Side-chain swaps in a nanobody against an ArsR family regulator

A lone tyrosine stands out among the alanines, arginines and glutamates of a mostly helical site on the target, a DNA-binding transcriptional regulator of the ArsR family from Actinomycetota. All structures and binding effects here are computed, not measured, and may be mistaken.

Target sequence: MTAATGTGRRDRVPPHPDMRDIGLQQVLEALVDPVRRRIVAELYAAREDLSCGTIDLPVSKSTATHHFHVLREAGLIRQHYAGTSRMNALRREEFEERFPGLLRAVVTGHDEG

Starting nanobody (VHH): QVQLAETGGGLVQPGGARTLSCAASESLRDLVSVGWYRQAPGKPRELVAEITLVGRTNYGDSLKGRFTISRDNAANTVNLQMNNLAPEDTALYYCNAVDRKGTEDTNYWGQGTQVTVSS

Structure prediction before any mutation:
Amino acid sequence: MTAATGTGRRDRVPPHPDMRDIGLQQVLEALVDPVRRRIVAELYAAREDLSCGTIDLPVSKSTATHHFHVLREAGLIRQHYAGTSRMNALRREEFEERFPGLLRAVVTGHDEG
Amino acid sequence: QVQLAETGGGLVQPGGARTLSCAASESLRDLVSVGWYRQAPGKPRELVAEITLVGRTNYGDSLKGRFTISRDNAANTVNLQMNNLAPEDTALYYCNAVDRKGTEDTNYWGQGTQVTVSS
């Protein structure tokens, strides 16, 4: 039996959906917003996981938090804590297996060859 | 298959400045990053500067803020402005581009352009 009593935001990783449960519609809806596409492009190009603060976004912190939530729920990113920083990475391998070629097309604007 | 062509190398006096330019055969928008590496004789190739598809820049540790990378999407070039050059900056400078498909990176390299700093 567990009694979760604290404000353990630093100690907890938000749940991530199973990629098998993610449909194309939800992914497309997550990606219509240009701020969310900017986040995805930053993570796509990165050599390492990025904190929310490292990604320079033209929105408030609360709006940025919402955008990361939407991306996580759409299966695009995974999150974990490194100390007090919440780090973000694309679920690149899982996402590419589920939706081949979609990430590259979105971040490069490469819709057709 | 990305072809890269460097220009702007040559002799320069200590304290001088020089701009290197790299032209790409494919749109820079399709590449994850483009940038510059350099190699002096007998030394490993090292990062000088890179700029990602979102405009994030990264610089090698030893440059002391003397170099600036920029991208010109209209000209489809990436440029390296080098200031306050010293003999230690003498090297063969290579343009590099990274293309990413799925989880696989492909590195493309130019032929290199020599920068020589001497009085």

Numbering runs sequentially along each chain, without an antibody scheme. At the start, the binder's CDR1 meets target Y44, A45 and H110, its CDR2 lies along the helix from R38 to A45, and its CDR3 reaches Y44, R92, E93 and R104. Each mutant is made from the baseline, meaning the best design so far, and is compared with it.

R100L, in CDR3: a far worse predicted binder. The arginine packs against target Y44 and hydrogen-bonds to its backbone through the side chain. Leucine keeps the packing and a main-chain bond to Y44, but has no polar tip, and the main-chain bond to target R104 also disappears. The lost hydrogen bonds probably outweigh leucine's new contact with target R92. The starting design remains the baseline.

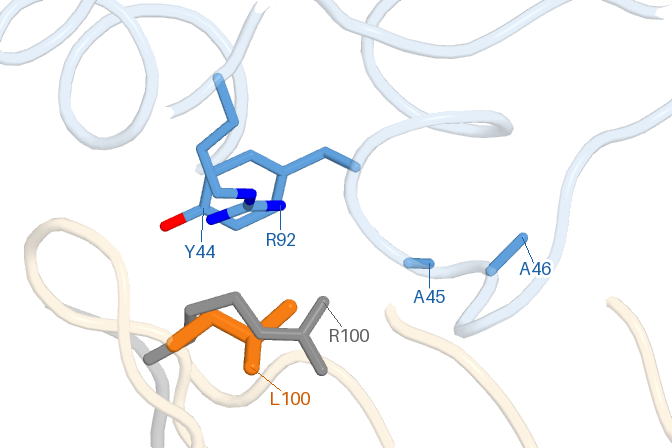
R100L with target Y44, A45, A46 and R92, showing the old side chain in gray, the new one in orange and target residues in blue. These views use one predicted model apiece and draw its polar contacts as dashes; the description keeps to bonds found in a majority of the models.

G102V, also in CDR3, leaves the modelled hold on the target looser than the baseline's. Glycine only grazes target R92 and E96, whereas valine rests against both and against E93, and binder R100 gains bonds to the backbone of target A45 and A46. These added contacts do not explain the decline. The loop may need glycine's backbone freedom, and G102 stays.

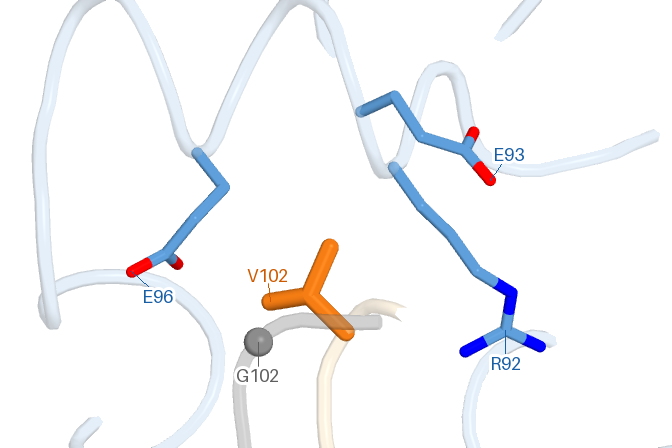
G102V beside target R92, E93 and E96.

Judged against the baseline, the R100Q mutant's predicted hold is far looser. Glutamine can donate hydrogen bonds, but it is shorter than arginine and uncharged. No reliable bound arrangement emerges, so what becomes of the contacts with target Y44 and R104 cannot be read. The swap is dropped.

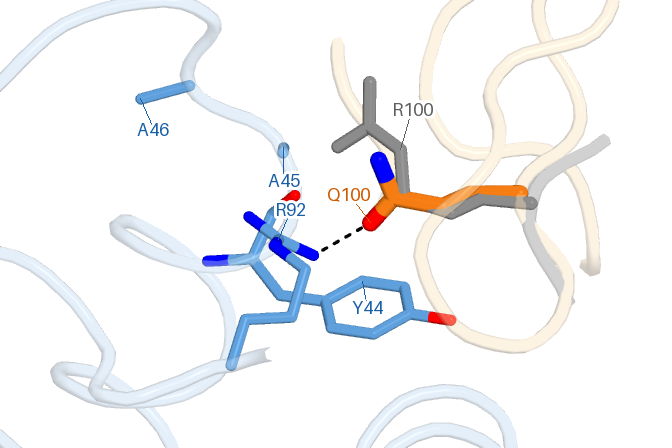
R100Q near target Y44, A45, A46 and R92.

In mutant D30L, computed binding is roughly preserved. This CDR1 aspartate hydrogen-bonds to target H110, while leucine gives up that bond and merely brushes target R104 and T108. The bond therefore seems to contribute little. With nothing gained, the baseline keeps aspartate.

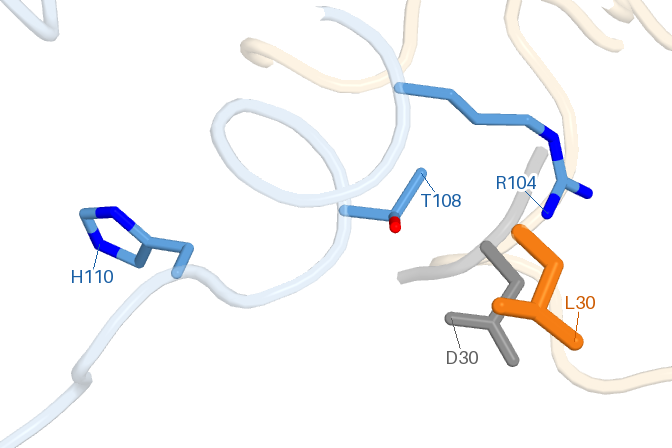
D30L with target R104, T108 and H110.

With T52Y, in CDR2, predicted binding suffers. The compact threonine sits against target A45. Tyrosine trades that fit for a hydrogen bond to target R47, and although some contacts form elsewhere, binder R56 loses its bond to the backbone of target T54. The ring may be too bulky to leave CDR2 seated as before, and threonine is retained.

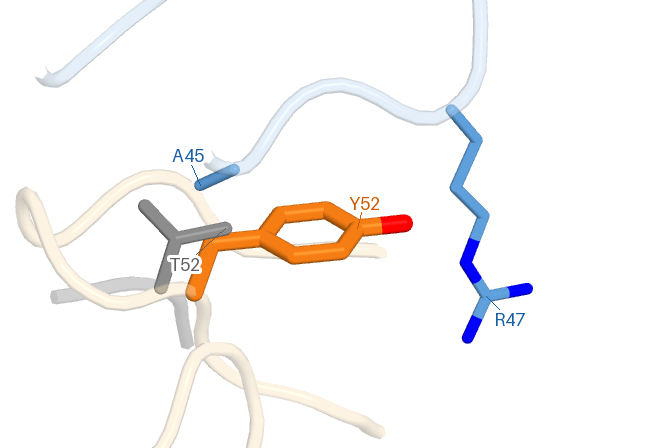
T52Y beside target A45 and R47.

N58Y, in CDR2: a better predicted binder. Asparagine makes no lasting contact, but tyrosine reaches R47 in a target loop and packs against it. Framework Y37 of the binder also gains a hydrogen bond to that arginine, and binder R29 forms a backbone-to-backbone bond with target G109. An aromatic ring offers a broad face to arginine's long, flat-tipped side chain, which plausibly underlies the gain. This mutant becomes the baseline.

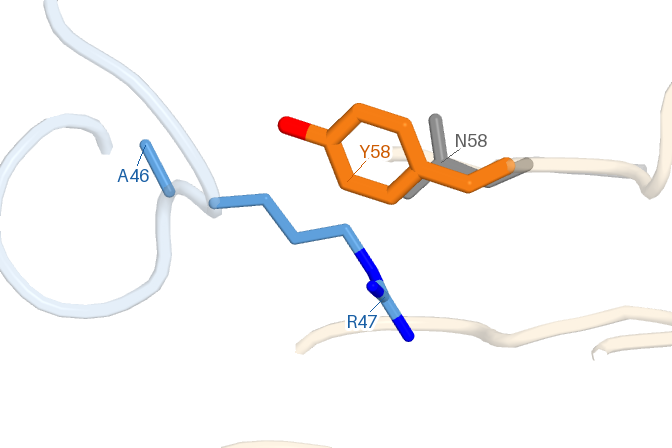
N58Y next to target A46 and R47.

Y58L leaves the computed hold looser than that of the new baseline. The packing against target R47 goes, and leucine finds no stable partner in its place. Since asparagine does not engage either, the position seems to need tyrosine's reach or chemistry, and a merely hydrophobic side chain is not enough. Y58 stays.

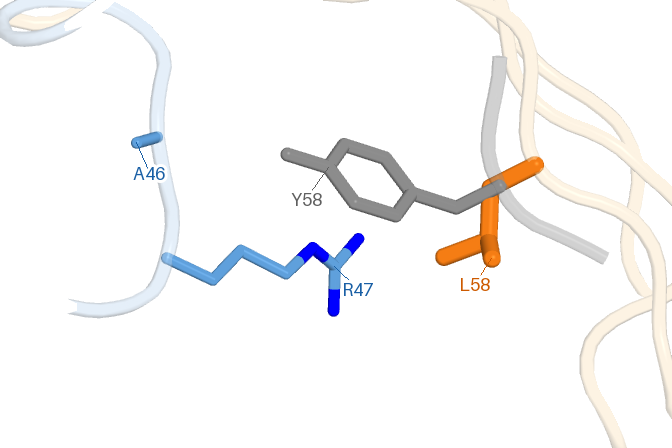
Y58L next to target A46 and R47.

Judged against the baseline that now carries Y58, D30L has a predicted hold neither firmer nor looser. Here binder residue 30 bonds to target R104 through its main chain, which leucine can do as well as aspartate. The backbone bond between binder R29 and target G109 is lost at no evident cost. The swap is not carried forward.

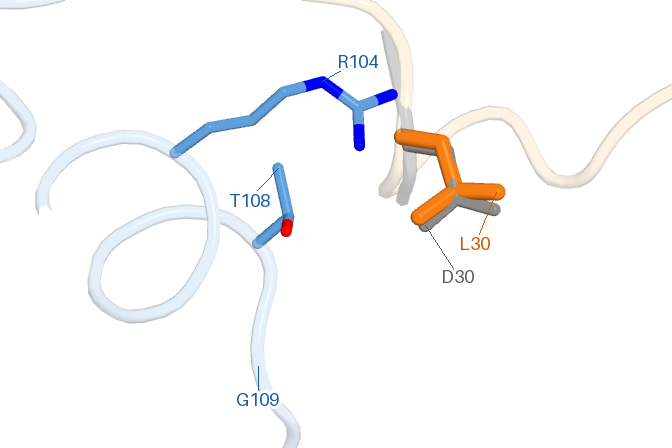
D30L with target R104, T108 and G109.

In mutant R100D, modelled binding is greatly diminished. Binder R100 lies close to the like-charged target R92, so an acidic replacement might look attractive, yet the mutant cannot be placed on the target with any confidence. Aspartate is short and cannot donate arginine's hydrogen bond to the backbone of target Y44, which may matter more than relieving repulsion. Arginine is kept.

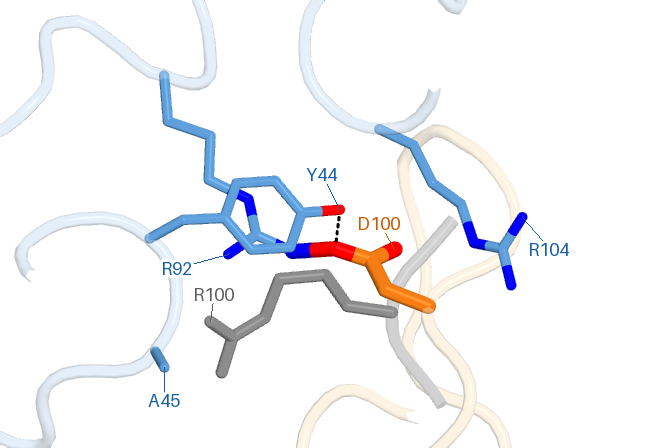
R100D among target Y44, A45, R92 and R104.

As for V32A, in CDR1, binding is expected to suffer. Valine fits against target Y44 and A45, and the smaller alanine hardly reaches either. Trimming the branched side chain probably leaves this nonpolar patch poorly covered. The baseline is unchanged.

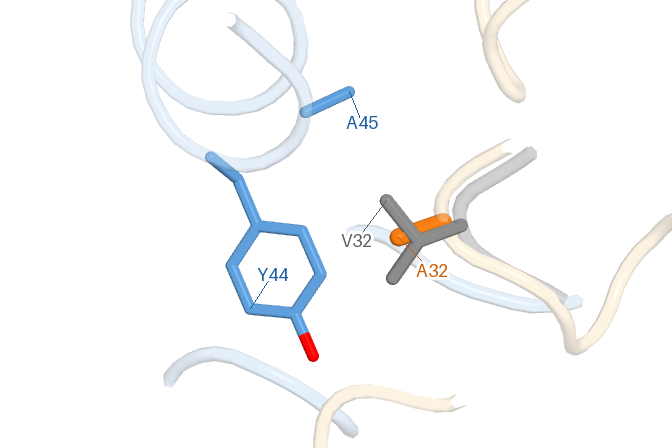
V32A facing target Y44 and A45.

L53I, in CDR2: no appreciable change in predicted binding. Leucine leans on target Y44, while isoleucine leans on target V107 and T108 instead, and the bond from binder R29 to target G109 drops out. One hydrophobic contact apparently substitutes for the other. Leucine remains in the baseline.

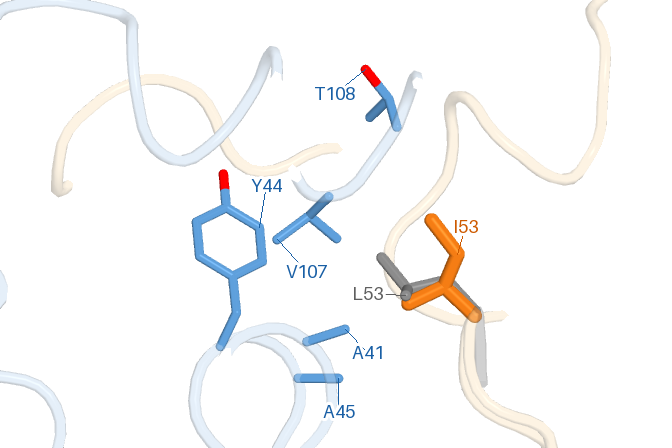
L53I among target A41, Y44, A45, V107 and T108.

V54L, in CDR2, leaves the modelled hold looser than the baseline's. Both side chains pack against target A41 and E42. Binder L53 gains contact with target V107 and binder R29 loses its bond to target G109, but that loss also occurs in neutral mutants, so the contacts give no clear cause. The longer leucine may fit less comfortably against the helix, and valine stays.

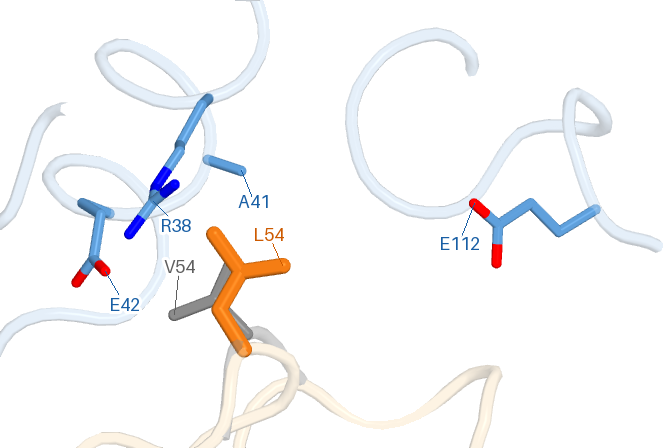
V54L with target R38, A41, E42 and E112.

Set against the baseline, the R100W mutant's computed hold is far looser. Tryptophan offers a large surface and a hydrogen-bond donor, but no dependable pose results. As leucine, glutamine and aspartate also fare badly, the likely requirement is arginine's combination of a long, flexible stem along target Y44 and a tip that bonds to its backbone. R100 is retained.

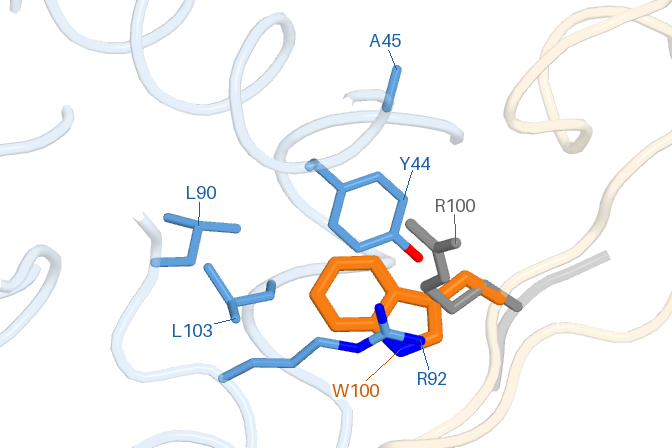
R100W among target Y44, A45, L90, R92 and L103.

In mutant S33R, in CDR1, predicted binding is enhanced. Serine has no consistent partner, whereas arginine extends to hydrogen-bond with the backbone of target A45 and lies against target R47. These contacts appear to outweigh the closeness of like charges. Elsewhere, binder D30 exchanges its main-chain bond to target R104 for packing against T108, and binder R100 loses its main-chain bond to target Y44 while keeping the side-chain one. The baseline is now S33R/N58Y.

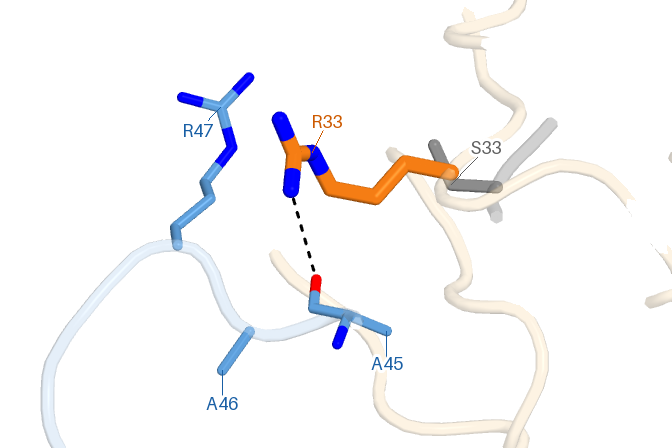
S33R beside target A45, A46 and R47.

With the reversion Y58N, modelled binding suffers. In this baseline the tyrosine both packs against target R47 and hydrogen-bonds to its backbone, and asparagine does neither. Binder R33 thus seems unable to stand in for Y58, although they touch the same target residue. Tyrosine is kept.

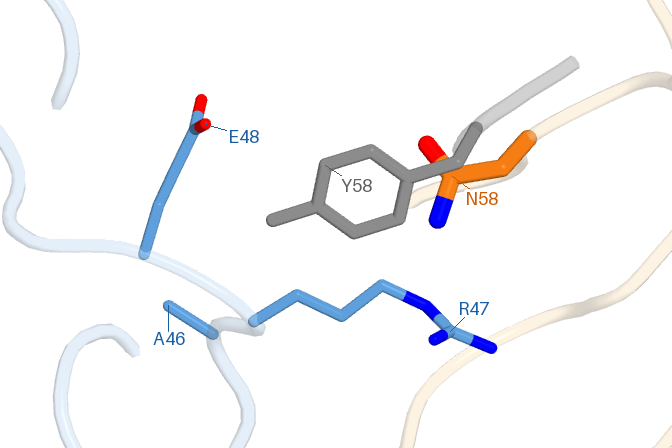
Y58N near target A46, R47 and E48.

Y58F: a worse predicted binder. Phenylalanine lacks only the hydroxyl, yet it loses the packing against target R47 along with the bond to its backbone. This suggests that the hydroxyl anchors the ring, and that the position needs both features together, which asparagine and leucine also fail to supply. The baseline stands.

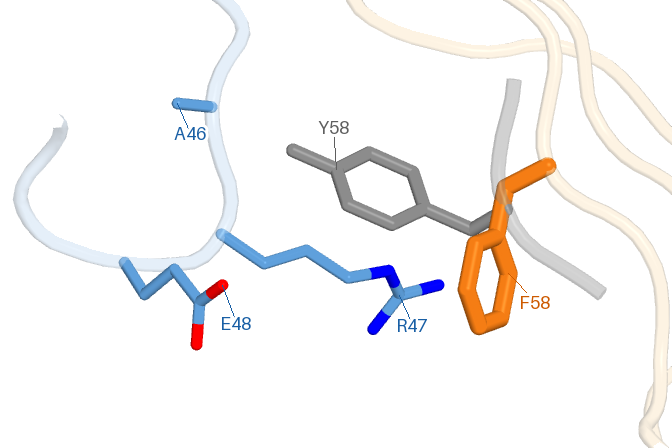
Y58F near target A46, R47 and E48.

The best design overall is S33R/N58Y. It is predicted to bind far better than the starting nanobody, and its interface is modelled with confidence.

Final sequence: QVQLAETGGGLVQPGGARTLSCAASESLRDLVRVGWYRQAPGKPRELVAEITLVGRTYYGDSLKGRFTISRDNAANTVNLQMNNLAPEDTALYYCNAVDRKGTEDTNYWGQGTQVTVSS

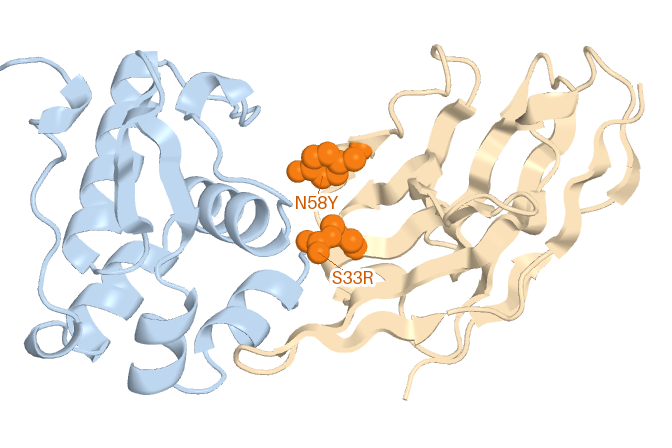
The whole final complex, with the target in pale blue, the binder in pale orange and the side chains changed by S33R/N58Y as orange spheres.

The predictions favor a binder that covers target Y44 and A45 closely and offers hydrogen bonds to the exposed backbone from Y44 to R47. In the binder, this means arginine at 100 for target Y44, arginine at 33 for target A45, and tyrosine, with its hydroxyl, at 58 for target R47. Binder Y37 and E50 further surround R47 with a hydrogen bond and a salt bridge, and salt bridges also join binder R56 to target E42 and binder D99 to target R104, though no swap tests these residues.

Along the target helix, the predictions favor compact, branched binder side chains: valine at 32 and 54 and threonine at 52. Binder position 30 tolerates leucine and 53 tolerates isoleucine, without benefit. The swaps to avoid are those that shrink V32, enlarge T52, V54 or G102, remove the ring or hydroxyl from Y58 and, above all, replace R100, even with a residue whose charge looks better matched to target R92.